Q: How does a small protein grip a site where greasy side chains lie among charged ones? Covering the former sheds water favorably, but burying a charge without a partner is costly. The target is thymidylate kinase from Psychrobacter sp., and the binder has 69 residues.

Target: MSLGKFVSFEGTEGVGKTTAINGLCERLQAQGIEYVRTREPGGSPFAEQLRELLLDTRTQINDDTELLLMFAARSDHLAQVIMPALSAGKWVICDRFIDSTVAYQGYGRGFGNADMLHKIEALIAGFVPRLPDITLWLDLPVAEGMQRAGKRSVADRFEQQQLDFFDRVYQGFEAQQQAQPQRIQRIDAQGEVEQVADRIWQSVSQQL

Starting binder: DVDERIASMSDAELRRLELRAYFNDDSVENLSDDDAEFYRAFREEYGPDEDGLGLLYRVAYELAKRARQ

Predicted complex (target, then binder):
Amino acid sequence: MSLGKFVSFEGTEGVGKTTAINGLCERLQAQGIEYVRTREPGGSPFAEQLRELLLDTRTQINDDTELLLMFAARSDHLAQVIMPALSAGKWVICDRFIDSTVAYQGYGRGFGNADMLHKIEALIAGFVPRLPDITLWLDLPVAEGMQRAGKRSVADRFEQQQLDFFDRVYQGFEAQQQAQPQRIQRIDAQGEVEQVADRIWQSVSQQL
Amino acid sequence: DVDERIASMSDAELRRLELRAYFNDDSVENLSDDDAEFYRAFREEYGPDEDGLGLLYRVAYELAKRARQ
């Protein structure tokens, strides 16, 4: 029995990750491939409790504490869900993983600051013993994502001034892809749902 | 009204909202009464925010505005 494959999905909001994950899971099922679908932060009972703390506006924590809680959740998720599933020969399809932390906390919130990026890198090296076999980075312009989500009027109102955060997050995903081009596959998320699903399958089926 | 609420939140509160929007989690069952009321008011004013993008954009706008000051 071969070991399972660990697949993560990455991308900014509005790129259609949920639809893309659904499409991949349907094709895996059609191939008779067992899989676990999961997400971060969360995925295990304890990691879901940490997600609740992270998302509660009453939680008063600094950026370092937030980062540490993200990795605590990730450590438990790996130990309780991801690694056992892979050892049992199941694939793991994970909505966000380490590359989201680099892009959002490192580049988005951290402005690409070397100290924040170093902390993230050290935590990955020390506490993340298993990386995805393939990471599917769904690449879609923010303006098109806003249009798909029915948020065009919001984008029109703020577009000129307020894309800096989203540009930094995109730069973070781009930097990760350039650093790990074998693991991270850029998927053009423009076009019809079926076209995007086909691009994803073309990348993933090479892992069979 | 919800935009005024966002403008009045502390940076710490906005960072929690940003993270929740980033993870596209709009459940109200585990939130404080104030947060649950905010999400219900947001949906009432702007409709469903199925991918969290509307909230994320508004929070990112407010944080960027504060950083310029």
């Amino acid at each position: 029995m071969s070991l399972g494959k660990f697949v993560s999905f990455e991308g900014t909001e509005g790129v259609g990750k949920t639809t893309a994950i659904n499409g991949l899971c349907e094709r895996l099922q059609a191939q008779g491939i067992e899989y676990v679908r999961t997400r971060e932060p969360g995925g295990s009972p304890f990691a879901e409790q940490l997600r609740e703390l992270l998302l509660d506006t009453r939680t008063q924590i600094n950026d370092d504490t937030e980062l540490l809680l993200m990795f605590a959740a990730r450590s438990d998720h790996l130990a309780q869900v991801i690694m056992p599933a892979l050892s049992a020969g199941k694939w793991v399809i994970c909505d966000r993983f380490i590359d989201s932390t680099v892009a959002y906390q490192g580049y988005g919130r951290g402005f690409g600051n070397a100290d924040m990026l170093h902390k993230i890198e050290a935590l990955i090296a020390g506490f993340v013993p298993r990386l995805p076999d393939i990471t599917l980075w769904l690449d879609l312009p923010v303006a098109e994502g806003m249009q798909r989500a029915g948020k065009r009027s919001v984008a029109d109102r703020f577009e000129q001034q307020q894309l800096d955060f989203f540009d930094r997050v995109y730069q973070g995903f781009e930097a990760q892809q350039q650093a790990q081009p074998q693991r991270i596959q850029r998927i053009d998320a423009q076009g019809e749902v079926e076209q995007v699903a086909d691009r994803i399958w073309q990348s993933v089926s090479q892992q069979l | 009204d919800v935009d005024e609420r966002i403008a009045s939140m502390s940076d710490a509160e906005l960072r929690r909202l940003e993270l929740r929007a980033y993870f596209n989690d709009d459940s109200v069952e585990n939130l404080s009464d104030d947060d649950a009321e905010f999400y219900r008011a947001f949906r009432e004013e702007y409709g469903p925010d199925e991918d969290g993008l509307g909230l994320l954009y508004r929070v990112a706008y407010e944080l960027a505005k504060r950083a310029r000051q």

A: It has to match both shape and charge. Each step mutates the best design so far, called the template. All structures and binding effects here are computed predictions, not measurements.

Q: The binder's Phe23 lies against target Glu40, Pro41, Leu55, Met70 and Arg96, and its backbone hydrogen-bonds to Arg51. How does F23K affect recognition?

A: Predicted recognition suffers badly, and the template stays. The binder no longer finds a reliable position on the target. Lysine probably fails because it removes a ring from hydrophobic surroundings and brings positive charge near arginines.

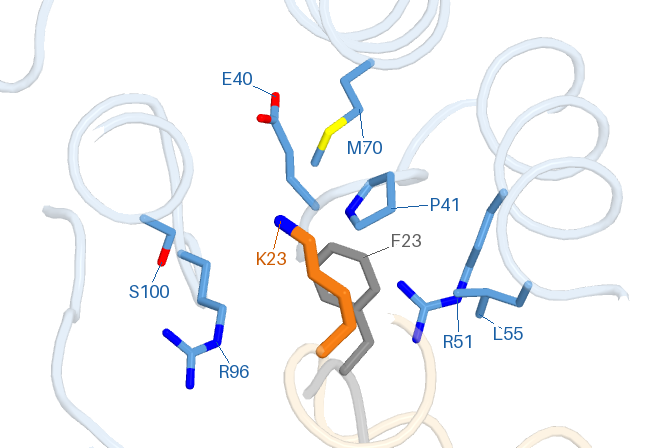
F23K, with the old side chain gray, the new one orange, and target residues including Pro41, Met70 and Arg96 blue. Throughout, dashed lines are the polar contacts of just the one model drawn; the text goes by what most predictions agree on, which may be fewer bonds.

Q: Binder Ala64, in helix 4, has no steady target contact. If A64N were the only difference, would binding remain the same?

A: Yes, it is predicted to, so alanine stays. Asparagine only grazes target Gln161 and Gln162, probably too lightly to matter.

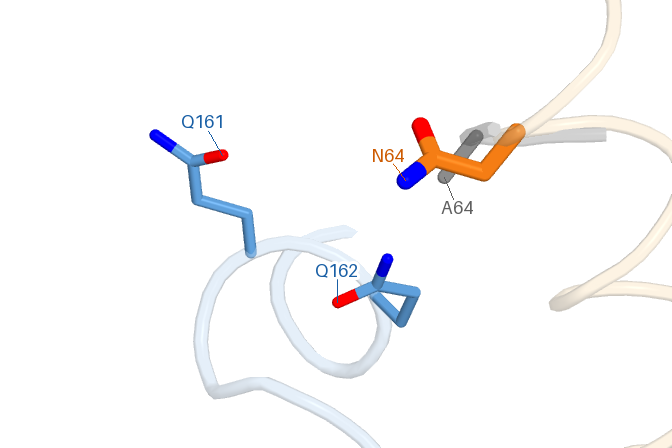
A64N beside target Gln161 and Gln162.

Q: In the same helix, binder Leu56 rests on target Phe166. Would L56I be an upgrade?

A: No, more of a wash in the predictions, and it isn't kept. Isoleucine touches target Phe166 and Glu13. Binder Tyr57 gains target Val142 while binder Ala60 loses target Phe165, so the packing changes may cancel.

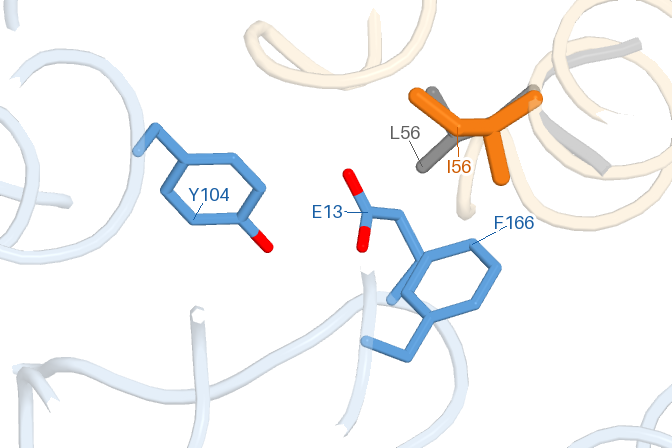
L56I with target Glu13, Tyr104 and Phe166.

Q: Binder Glu18, in helix 2, forms a salt bridge with target Arg109 and touches Phe165. Does E18D leave the target bound more firmly?

A: No, about as firmly, as modelled, so glutamate remains. The shorter aspartate scarcely reaches Arg109, which suggests that this bridge contributes little overall.

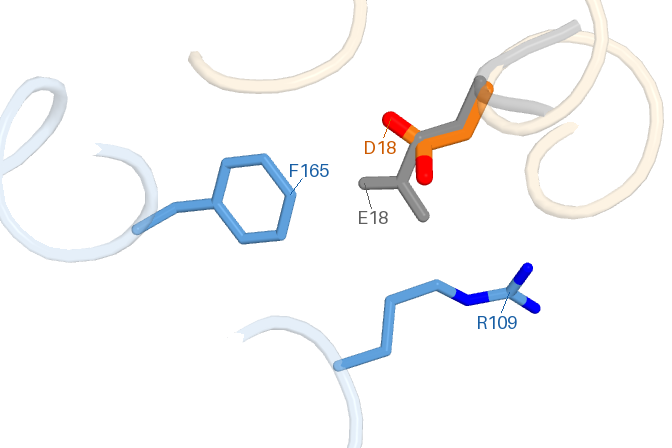
E18D with target Arg109 and Phe165.

Q: Asp25, in a binder loop, pairs with target Arg51 and contacts Leu55. Is binding stronger or weaker with D25Q?

A: Neither; it is computed to be about equal, and the template stands. Glutamine keeps the Leu55 contact and hydrogen-bonds to Arg51, apparently an adequate substitute for the charge pair.

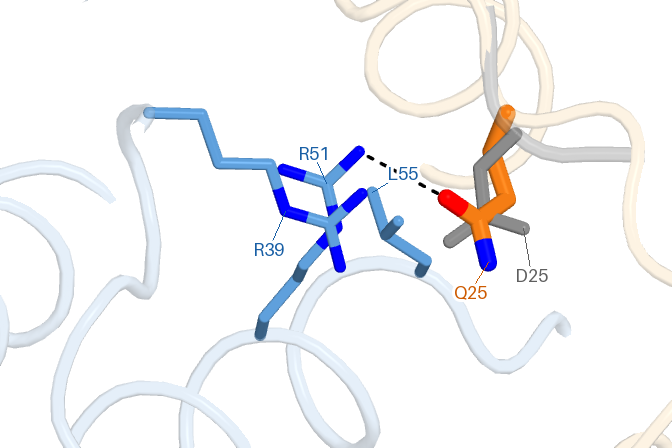
D25Q with target Arg39, Arg51 and Leu55.

Q: Binder Tyr22, in helix 2, leans on target Arg96 and Tyr104 and hydrogen-bonds to Ser100. What does Y22A do to recognition?

A: Predicted recognition looks essentially the same, and tyrosine is retained. Alanine still touches Tyr104, and its backbone hydrogen-bonds to Arg96. Despite its contacts, the large ring seems dispensable.

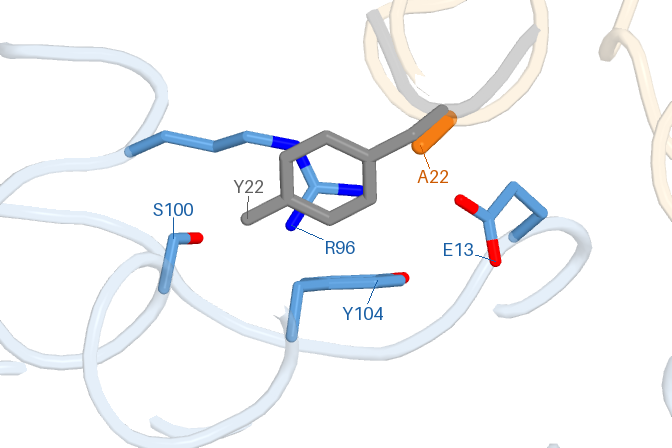
Y22A with target Glu13, Arg96, Ser100 and Tyr104.

Q: Binder Val28 sits in a loop with no lasting target contact. With V28D alone, would binding stay the same?

A: No, it is predicted to increase, and this becomes the template. Asp28 has no steady partner in this model either, though binder Glu18 and Leu19 gain contacts with target Tyr104. Negative charge may suit the target's arginines near this loop, but direct contacts don't explain the gain.

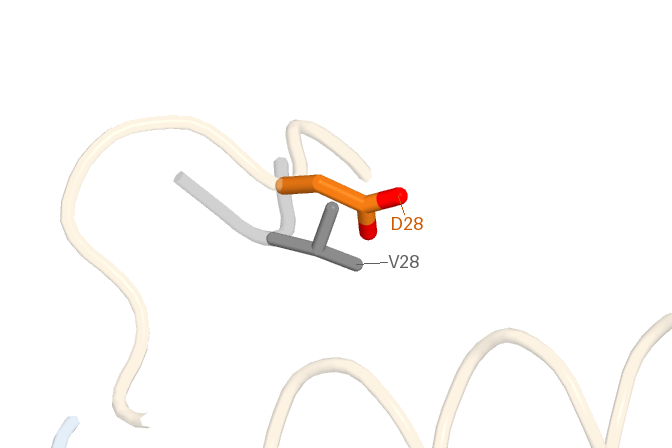
V28D, with no target residue close enough to be drawn.

Q: Binder Asp51, in another loop, only brushes target Glu13, Gly14, Ala149 and Lys151. Suppose someone swaps in D51A. Is that an upgrade?

A: No, a predicted downgrade, so aspartate stays. Alanine makes no steady contact, and binder Leu19, Asp25 and Asp35 lose contacts elsewhere. The aspartate may shape its loop or attract target Lys151, though such light contacts leave the cause uncertain.

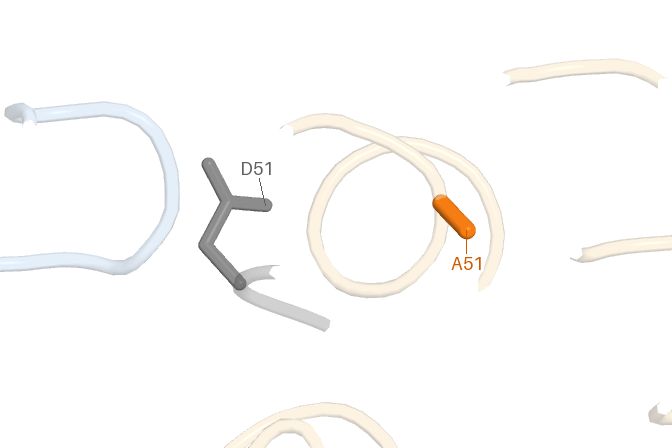
D51A, with the old binder laid onto the new pose and no target residue near enough to be drawn.

Q: Binder Leu19, in helix 2, touches target Leu54, Leu55, Glu66 and Tyr104, while binder Gly54, in helix 4, skims target Lys151. Do L19F and G54D together hold the target more firmly?

A: Yes, more firmly by prediction, and both enter the template. Phe19 keeps Leu54, Leu55 and Glu66, reaches target Pro41 and Met70, and hydrogen-bonds through its backbone to Tyr104. Asp54 forms a salt bridge with Lys151. Fuller hydrophobic packing, the new charge pair or both could be responsible; this step cannot separate them.

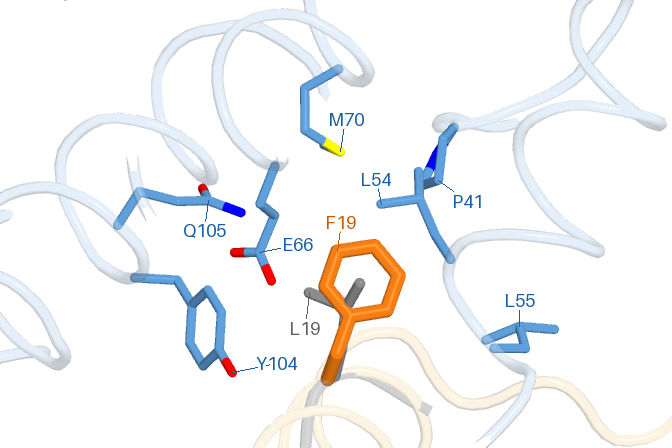
L19F among target Pro41, Leu54, Leu55, Glu66, Met70 and Tyr104.

Q: D54P replaces that binder aspartate, which pairs with target Lys151. Stronger or weaker?

A: Neither; modelled binding is about equal, and Asp54 stays. Proline still lies against Lys151 without the salt bridge. That hints that Phe19 matters more in the previous step, although new bridges from binder Asp3 and Glu45 to target Arg157 could be compensating.

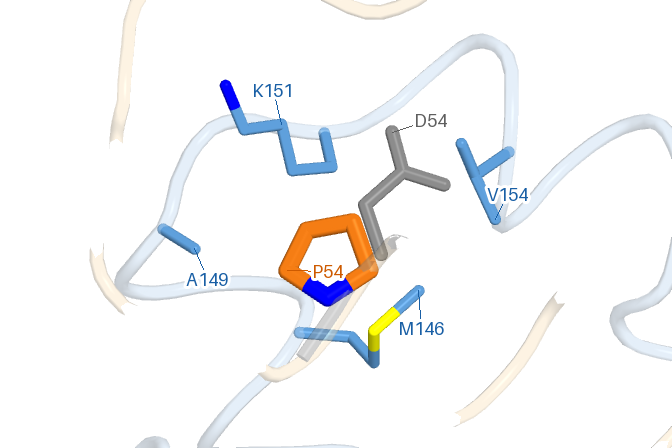
D54P with target Met146, Ala149, Lys151 and Val154.

Q: Binder Tyr46, in helix 3, hydrogen-bonds through its backbone to target Lys151. How does recognition respond to Y46G?

A: It suffers in the prediction, so the mutation is dropped. Glycine loses that bond and only grazes target Arg148 and Ala149. Since glycine has the same backbone groups, its flexibility or the missing bulk probably lets this segment shift.

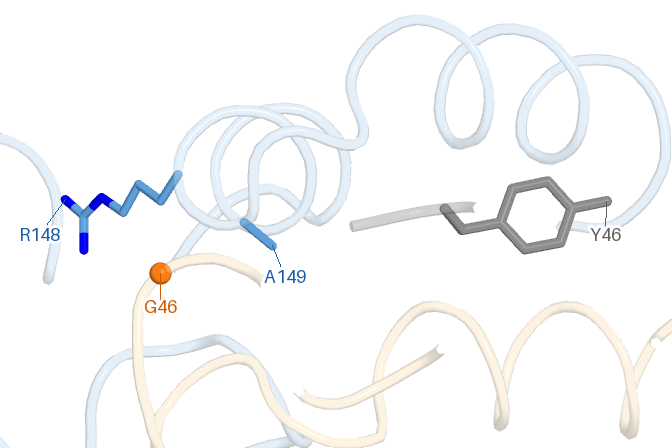
Y46G near target Arg148 and Ala149, with the old binder laid onto the new pose.

Q: Binder Phe23 now contacts target Pro41, Met70, Arg96 and Tyr104, with its backbone bonded to Arg51. Would binding be unchanged by F23Y?

A: Yes, it is expected to be about the same, and phenylalanine stays. Tyrosine preserves those contacts, touches target Ser100 and hydrogen-bonds to Gln105. Unlike lysine, it keeps a neutral ring, and its new bond may just repay the cost of burying a hydroxyl.

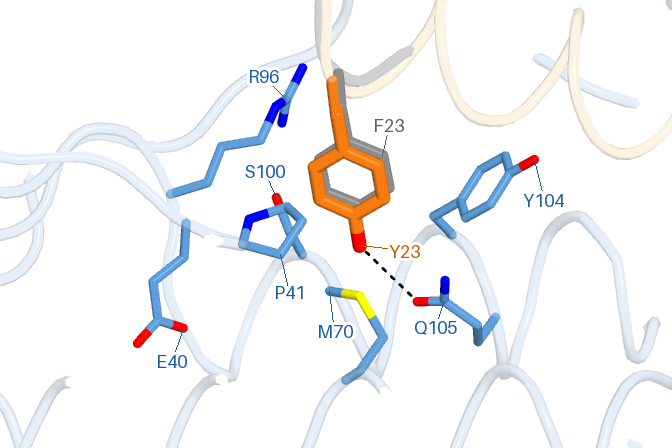
F23Y with target Pro41, Met70, Arg96, Ser100, Tyr104 and Gln105.

Q: Binder Asn24, in the loop just after helix 2, has only glancing contact with target Glu13 and Arg51. Would N24G be an upgrade?

A: Yes, a predicted upgrade, and it joins the template. Glycine merely brushes target Arg51 and Leu55, but binder Phe23 gains contact with target Ser100. Glycine allows backbone angles that most residues resist, which may let the neighboring ring settle better.

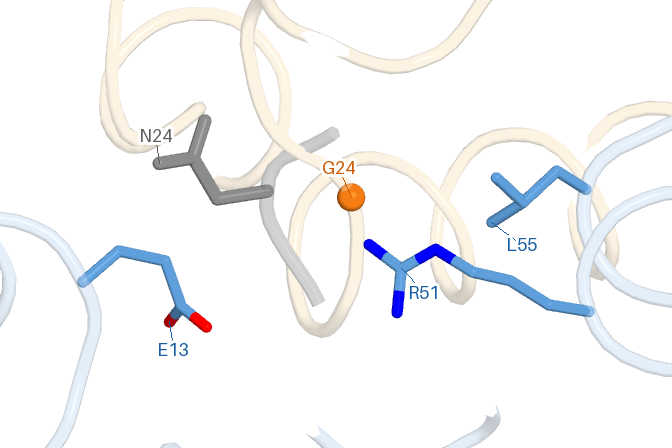
N24G with target Glu13, Arg51 and Leu55.

Q: In this template, binder Phe23 touches target Pro41, Met70, Arg96, Ser100, Tyr104 and Gln105 and keeps its backbone bond to Arg51. Does F23Y give a firmer hold here?

A: No, the computed hold is about as firm, so the template is unchanged. Tyrosine again adds a hydrogen bond to Gln105, reinforcing the inference that the ring matters more than the hydroxyl.

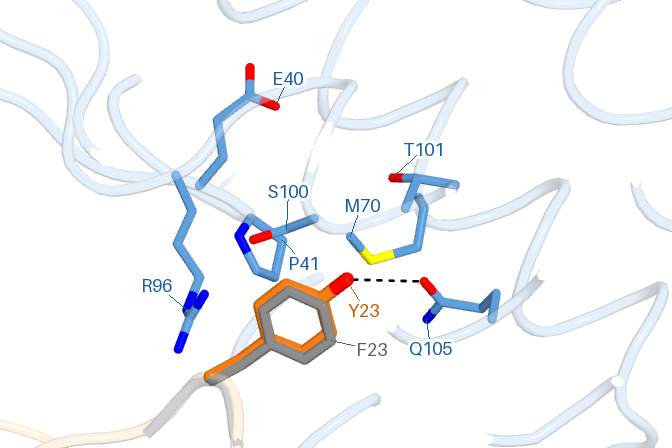
F23Y with target Pro41, Met70, Arg96, Ser100, Thr101 and Gln105.

Q: Binder Lys65, in helix 4, has no stable contact with the target. Which word fits binding with K65R, stronger or weaker?

A: Neither; it is predicted to be about equal, and lysine stays. Arginine keeps the charge and also finds no partner, so the target probably sees little difference.

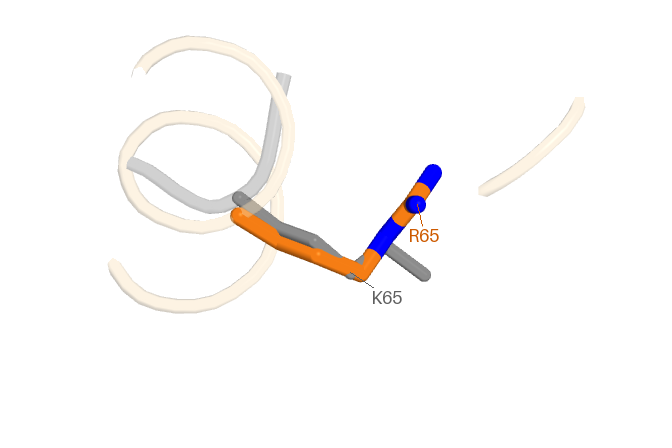
K65R, with no target residue close enough to be drawn.

Q: Which design comes out best overall?

A: The one carrying L19F, N24G, V28D and G54D. It is predicted to bind far better than the starting design, with a confidently modelled interface.

Final binder: DVDERIASMSDAELRRLEFRAYFGDDSDENLSDDDAEFYRAFREEYGPDEDGLDLLYRVAYELAKRARQ

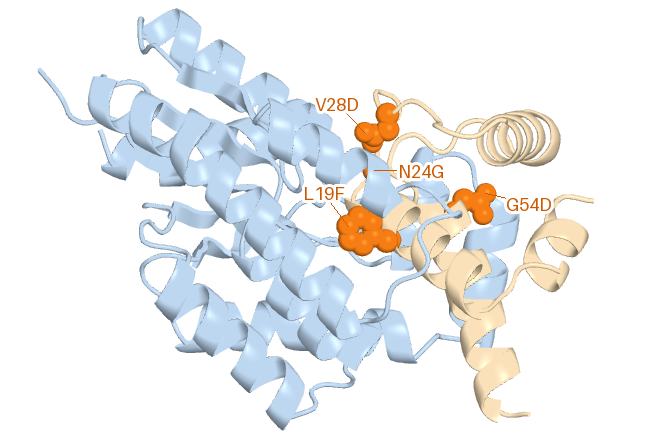
The whole final complex, with the target pale blue, the binder pale orange, and side chains that differ from the start as orange spheres.

Q: So what does this target want from a binder?

A: The predictions favor neutral rings on helix 2: phenylalanine or tyrosine at binder position 23 and probably phenylalanine at 19, both against target Pro41 and Met70. On helix 4, binder Leu53, Leu56 and Tyr57 cover a second hydrophobic patch around target Phe166, with isoleucine tolerated at 56.

Matched charges surround these patches. In the final model, binder Arg15 and Arg16 pair with target Asp63 and Glu66 respectively, and binder Asp28 now bridges to target Arg39 and Arg51. The predictions also favor glycine at binder position 24, aspartate over alanine at 51, and tyrosine over glycine at 46, perhaps because they position the backbone.

They argue against lysine at 23 above all, and against trimming a side chain merely because it hardly meets the target. Conversely, a visible bond need not matter much: the salt bridges at binder positions 18, 25 and 54 can each be given up with little predicted change.